Student: Which surface of the target does this binder cover?

Tutor: The target is a MerR family transcriptional regulator from Actinomycetes. The binder, a 90-residue minibinder, covers a helix whose hydrophobic face is flanked by arginines, and a second patch rich in arginines and polar groups. All structures here are predictions, and every binding outcome is inferred from them, not measured.

Student: The target sequence is: MLGAFETVLASPPAARPAPRRSARIGEVAALVGVRTSQLRLWEERGLLRPGRTPGTKYRVYDEAELRAAQVVALLRRGAYPFEIIEAVLGELRTTGSAQRVRAELGRREQELHARSLRRLRGSAALHDYLGDRGAAR

The starting binder is: QEYLENPEQPLAALAFYLGDGNEKLVNRMVRLIRKIIKKFSKKDKKDFVKFVRELAKDQGVDLEELYREHKEDFVRDKNGNVIGVKERKQ

Backbone model:
Amino acid sequence: MLGAFETVLASPPAARPAPRRSARIGEVAALVGVRTSQLRLWEERGLLRPGRTPGTKYRVYDEAELRAAQVVALLRRGAYPFEIIEAVLGELRTTGSAQRVRAELGRREQELHARSLRRLRGSAALHDYLGDRGAAR
Amino acid sequence: QEYLENPEQPLAALAFYLGDGNEKLVNRMVRLIRKIIKKFSKKDKKDFVKFVRELAKDQGVDLEELYREHKEDFVRDKNGNVIGVKERKQ
């Protein structure tokens, strides 16, 4: 998880090629590996704020917003809570620093470890429930 | 609504959470558990939905939000019931 995250962040915004200035939601979804409905939900939750084309009102992701979408997708793939993603995006947008983003994630490492253990217990609880109810048929 | 009364939908959302984004694992969980709960009475299905919601609360997970986030990733039968999840190409 963090290794793939570091790769995304290792490409600083200032070293960008000029031709990739903006993208429409379908292109972003394909590039990031998510569905357009996920991008729309993240916008509803305030994680993403793409611009709109004049007249047609289609969403337009500039390079910074494309990078934000990549970060959100990577972290949601790892099941990070939206609260943590908001903090990470804050660091990304204010500093652009992969080091500061990594430090923010590092501060939350014990919470994320506890979350993994809690998820394992949840799986066990579901398994036990289904065993009890399935046997009682 | 529809989400709260149909066991397949909260199950799919919970499976996305428990599977930690592993679409193959999520799909296997949904398919296996659907086979088990198909044999449930109406009362047992309602109890299962209640259990899933309480488990999600204990986990700190908003199932409705997670369901909506992944709604288009679900494979559905002709009646709209979730029967699995789409697996993305690597």

In the first trial, L55→D replaces a leucine in binder helix 3 that rests on target G122. Is that harmful or helpful?

Tutor: Very harmful, by prediction. The binder has no reliable placement, probably because a charge is costly to bury against glycine.

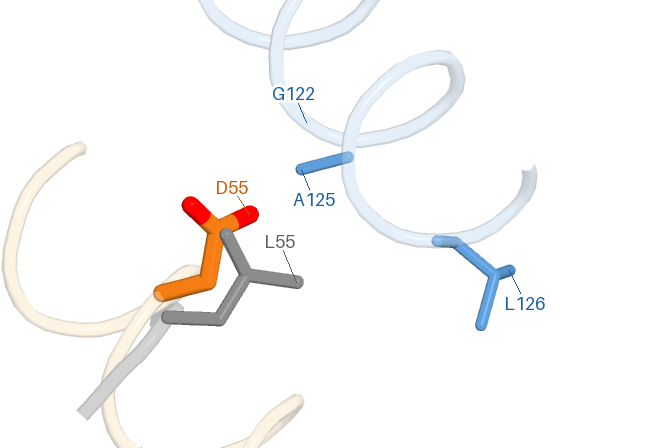
L55→D beside target G122, A125 and L126, with the old side chain gray, the new one orange and target residues blue. Each close-up shows one of several predicted models, with close polar atoms joined by dashes; some don't hold up in repeat predictions, and the text doesn't count them.

Student: I36→V shortens a helix 2 residue touching target L130. Would dropping it mean missing a better binder?

Tutor: No, predicted binding is about the same. Valine still reaches L130, and the working design keeps isoleucine.

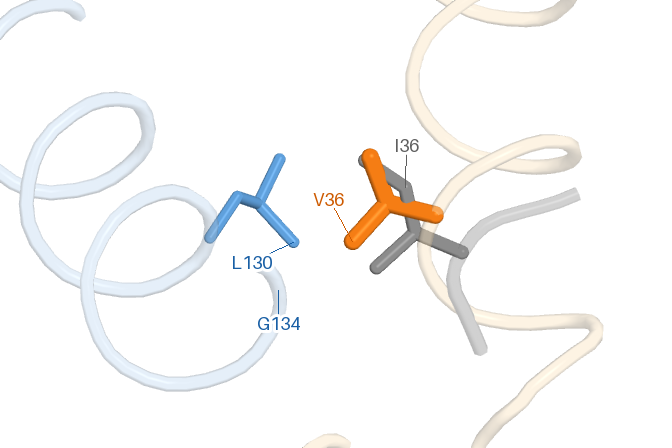
I36→V beside target L130 and G134.

Student: Does F40→T, replacing a loop phenylalanine against target R133, compromise recognition?

Tutor: Yes, modelled recognition suffers, and the pose becomes uncertain. Threonine likely cannot replace the broad surface a ring offers arginine.

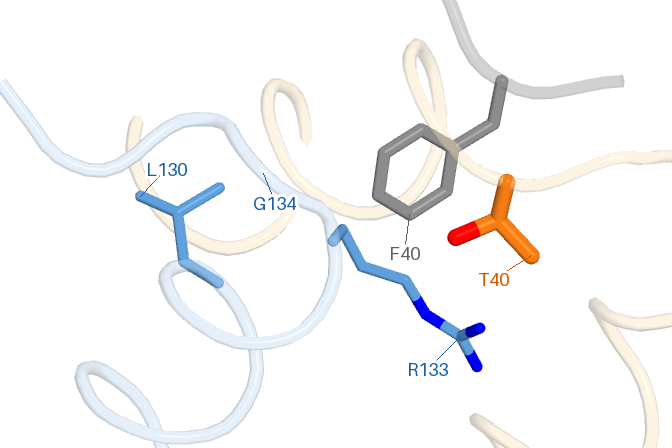
F40→T near target L130 and R133.

Student: Binder Q59, in helix 3, lies against target R118 and hydrogen-bonds to its backbone. Does Q59→D help or harm?

Tutor: It is predicted to harm, leaving no dependable pose. Aspartate's charge suits arginine, but its shorter side chain cannot donate a hydrogen bond, which may matter more.

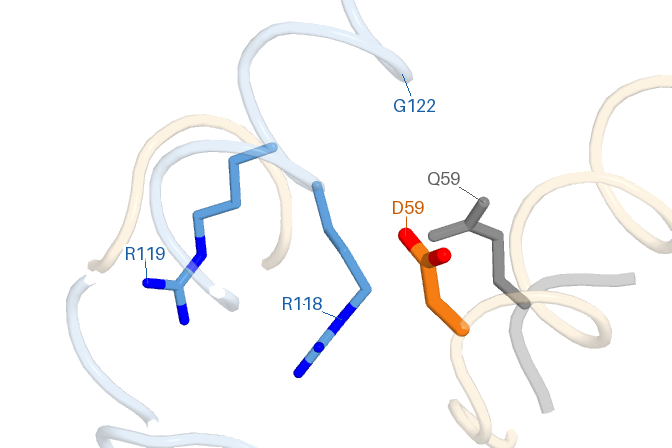
Q59→D near target R118 and R119.

Student: Binder Y17, in helix 1, leans on target R119 and bonds to it through its own backbone. Would I miss an improvement by skipping Y17→F?

Tutor: No, predicted binding declines. Both contacts survive, so they don't explain the cost of losing the hydroxyl.

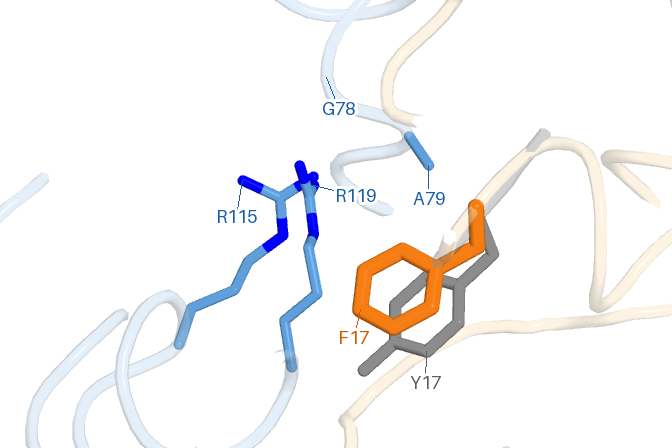
Y17→F near target A79, R115 and R119.

Student: Binder R68, in helix 4, sits near target R45. Does R68→E compromise recognition?

Tutor: No, predicted recognition improves, and the mutation enters the working design. Binder E68 only grazes target L41, while binder E65 switches its salt bridge from target R45 to R76, and binder E69 gains a hydrogen bond to target Q38. Relieving repulsion between the arginines probably lets this helix settle better.

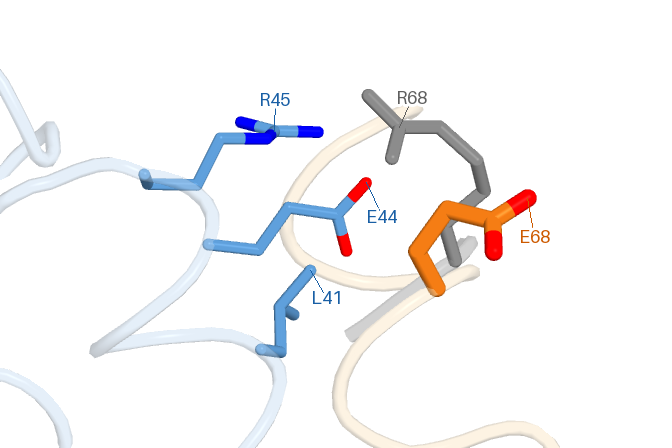
R68→E beside target L41, E44 and R45.

Student: F51→L changes a helix 3 residue nestled against target A125, L126 and Y129. Harmful or helpful?

Tutor: Very harmful in the prediction, with no convincing pose. Leucine is hydrophobic too, but probably cannot span the patch as the ring does.

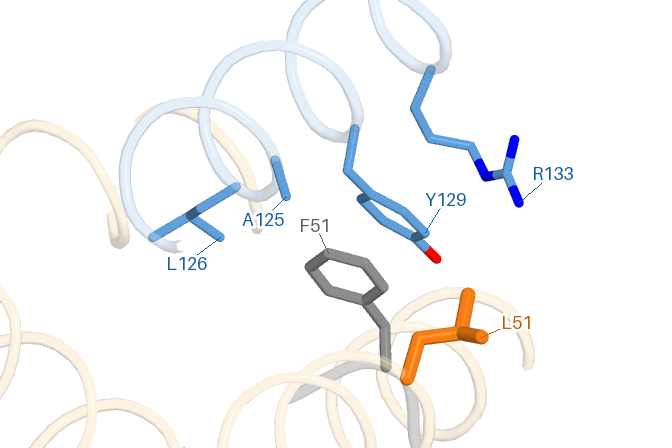
F51→L laid onto the earlier pose, near target A125, L126 and Y129.

Student: L55→F puts a ring where leucine meets target G122. If I drop it, do I lose a better binder?

Tutor: No, computed binding weakens. The ring reaches G122, but binder L18 loses target R119 and G122, and binder Y17 loses its backbone bond. The bulk may crowd helix 1 away.

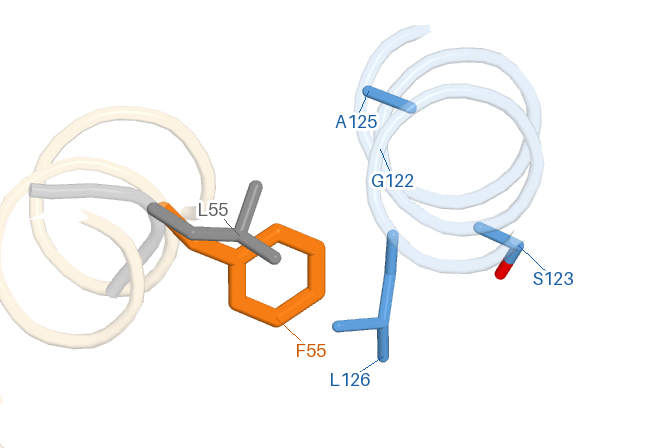
L55→F near target G122, S123 and L126.

Student: Binder K24, in helix 2, has no lasting target contact. Does K24→E impair recognition?

Tutor: No, modelled recognition improves, so the working design adopts it. E24 makes no stable contact either, but binder Y17 now touches target R115, and binder D73 hydrogen-bonds to target S37. The charge reversal plausibly suits this positive surface from a distance.

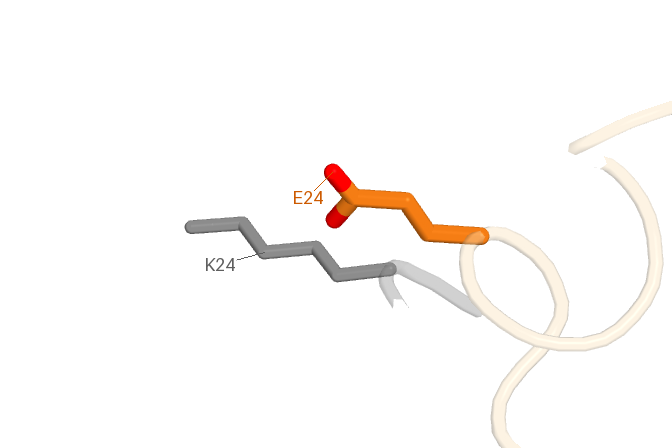
K24→E, with no target residue close enough to draw.

Student: Binder E69, in helix 4, hydrogen-bonds to target Q38 and W42, touches L41 and pairs with R76. Is E69→G helpful or harmful?

Tutor: Predicted binding falls sharply. Glycine holds none of those partners, the pose shifts, and contacts with target R35 and R115 are lost. The glutamate appears to be an anchor, and glycine may also loosen the helix.

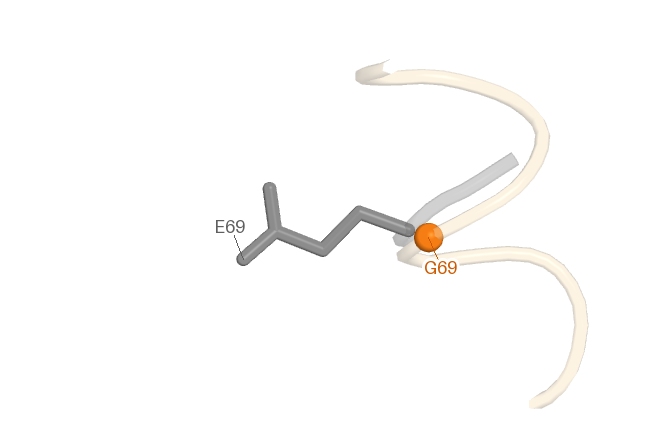
E69→G with the old binder laid onto the new pose and no target residue near enough to show.

Student: I'm tempted to drop E5→N, in a binder loop with no steady hold on the target. Would I miss a better binder?

Tutor: Yes, it is expected to bind better, and it joins the working design. Asparagine has no steady partner either, so the contacts leave this gain unexplained.

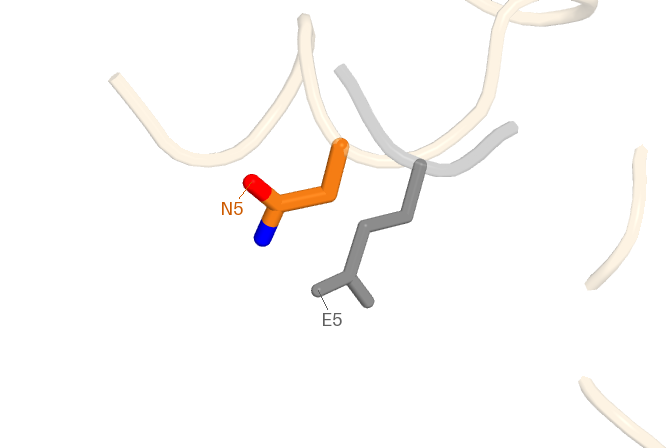
E5→N, with no target residue within drawing range.

Student: Binder L32, in helix 2, also lacks a regular target contact. Does L32→D compromise recognition?

Tutor: Yes, severely, in the model. Aspartate gains no partner, and other binder residues lose packing against target R35, Q38 and R119. A charge here may disturb the binder's own fold.

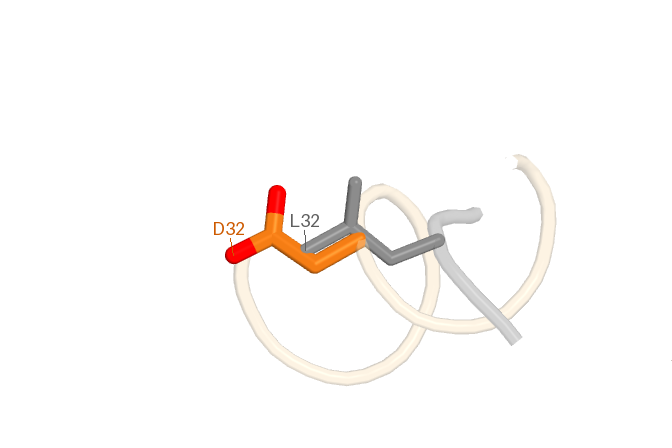
L32→D, with no target residue close enough to show.

Student: I36→L reshapes the side chain against target L130. Does that help or harm?

Tutor: It harms predicted binding. Leucine still touches L130, but contacts elsewhere rearrange, and binder D20 loses its salt bridge to target R77. Since valine is tolerated, branching next to the backbone may matter.

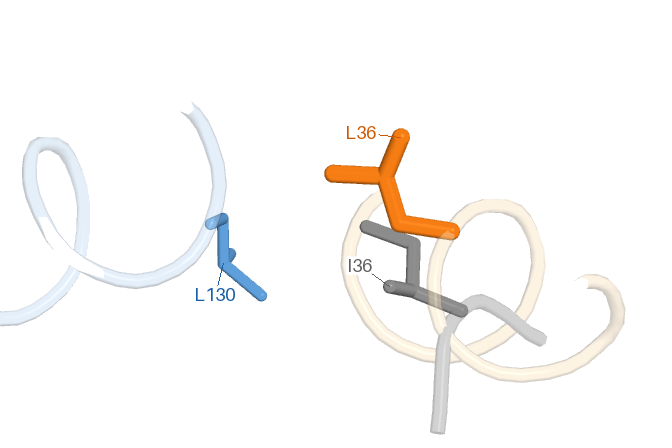
I36→L beside target L130.

Student: F51→V shrinks the residue covering target A125, L126 and Y129. Would omitting it cost me an improvement?

Tutor: No, computed binding is far weaker, and the placement is unreliable. As with leucine, a smaller side chain seems unable to stand in for the ring.

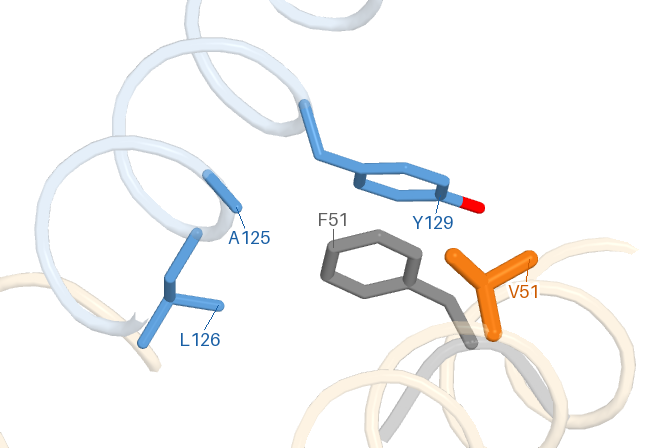
F51→V laid onto the earlier pose, beside target A125, L126 and Y129.

Student: Binder Y17 now rests against and hydrogen-bonds to both target R115 and R119. Does Y17→E compromise recognition?

Tutor: Yes, the predicted loss is large. Glutamate forms salt bridges with both arginines but no longer packs against them. Taken with the phenylalanine result, this suggests that ring and hydroxyl both count.

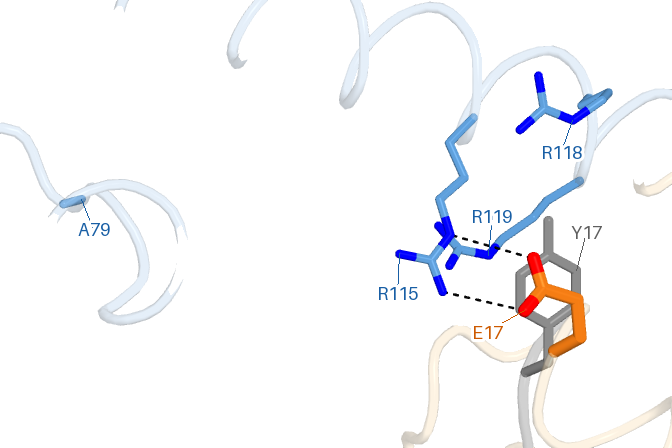
Y17→E near target R115, R118 and R119.

Student: L55→F comes up again, now in the updated working design, where leucine still meets target G122. Harmful or helpful?

Tutor: Very harmful to modelled binding. The ring keeps that contact, but binder L18 again loses target R119 and G122, this time meeting L126. Crowding remains the likely cause.

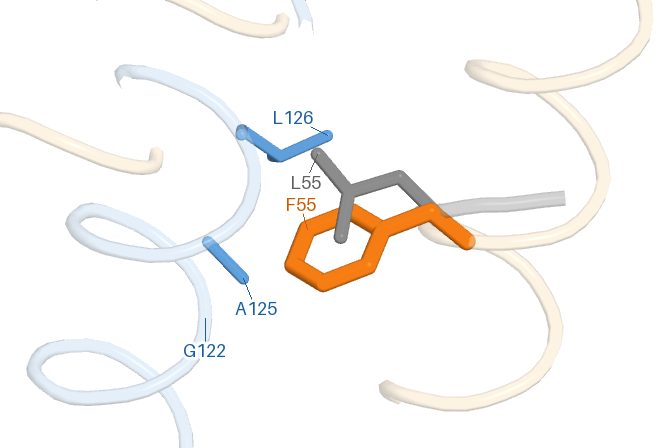
L55→F beside target G122, A125 and L126.

Student: Binder D47, in helix 3, forms a salt bridge with target R133. Would discarding D47→S mean missing a better binder?

Tutor: No, predicted binding drops steeply. Serine loses the bridge and only brushes target Y129. Binder D44 gains a bridge to target R137, but those from binder D20 and E23 to target R77 and R35 disappear. The aspartate may help keep the whole binder aligned.

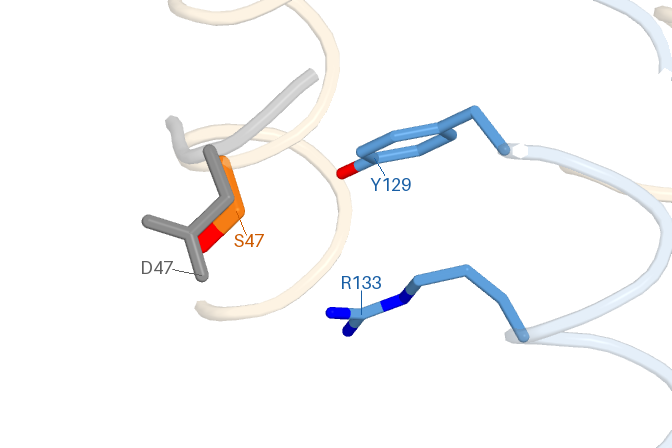
D47→S near target Y129 and R133.

Student: Which design comes out best overall?

Tutor: The one carrying R68→E, K24→E and E5→N. It is predicted to bind far better than the start, with a confidently modelled interface.

Its sequence is: QEYLNNPEQPLAALAFYLGDGNEELVNRMVRLIRKIIKKFSKKDKKDFVKFVRELAKDQGVDLEELYEEHKEDFVRDKNGNVIGVKERKQ

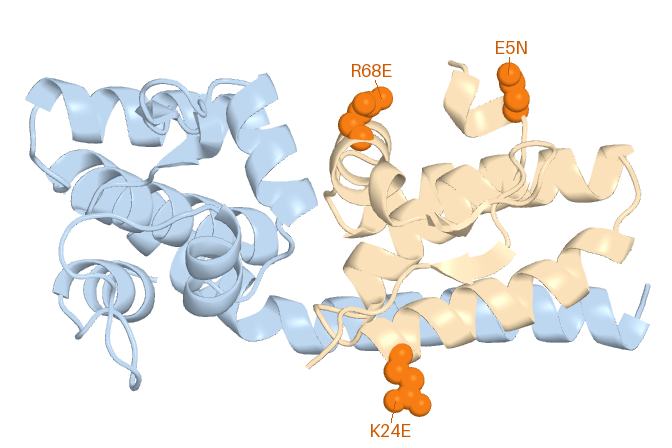
The final complex, with the target pale blue, the binder pale orange and the side chains changed by E5→N, K24→E and R68→E as orange spheres.

Student: So what does this target want from a binder?

Tutor: Along the target's hydrophobic helix face, the predictions favor closely fitted nonpolar side chains: binder F51 over target A125, L126 and Y129, binder L55 on target G122, and isoleucine or valine at binder position 36 against target L130. Binder L18, I33 and F48 also cover this face, though no trial tests them.

At the flanking arginines, they favor more than opposite charge: binder Y17 against target R115 and R119, binder Q59 bonding to the backbone of target R118, and both binder F40 and the acidic D47 at target R133.

On the polar patch, they favor glutamate at binder position 69, linking target Q38, W42 and R76, and glutamate over arginine at binder position 68. Away from the interface, they prefer binder E24, N5 and a hydrophobic L32.

They argue against shrinking binder F40 or F51, enlarging L55, putting leucine at 36, or removing Y17's hydroxyl or the acids at 47 and 69. Added negative charge improves predicted binding where it replaces the binder's positive R68 and K24, but weakens it where it replaces Y17, L32, L55 or Q59.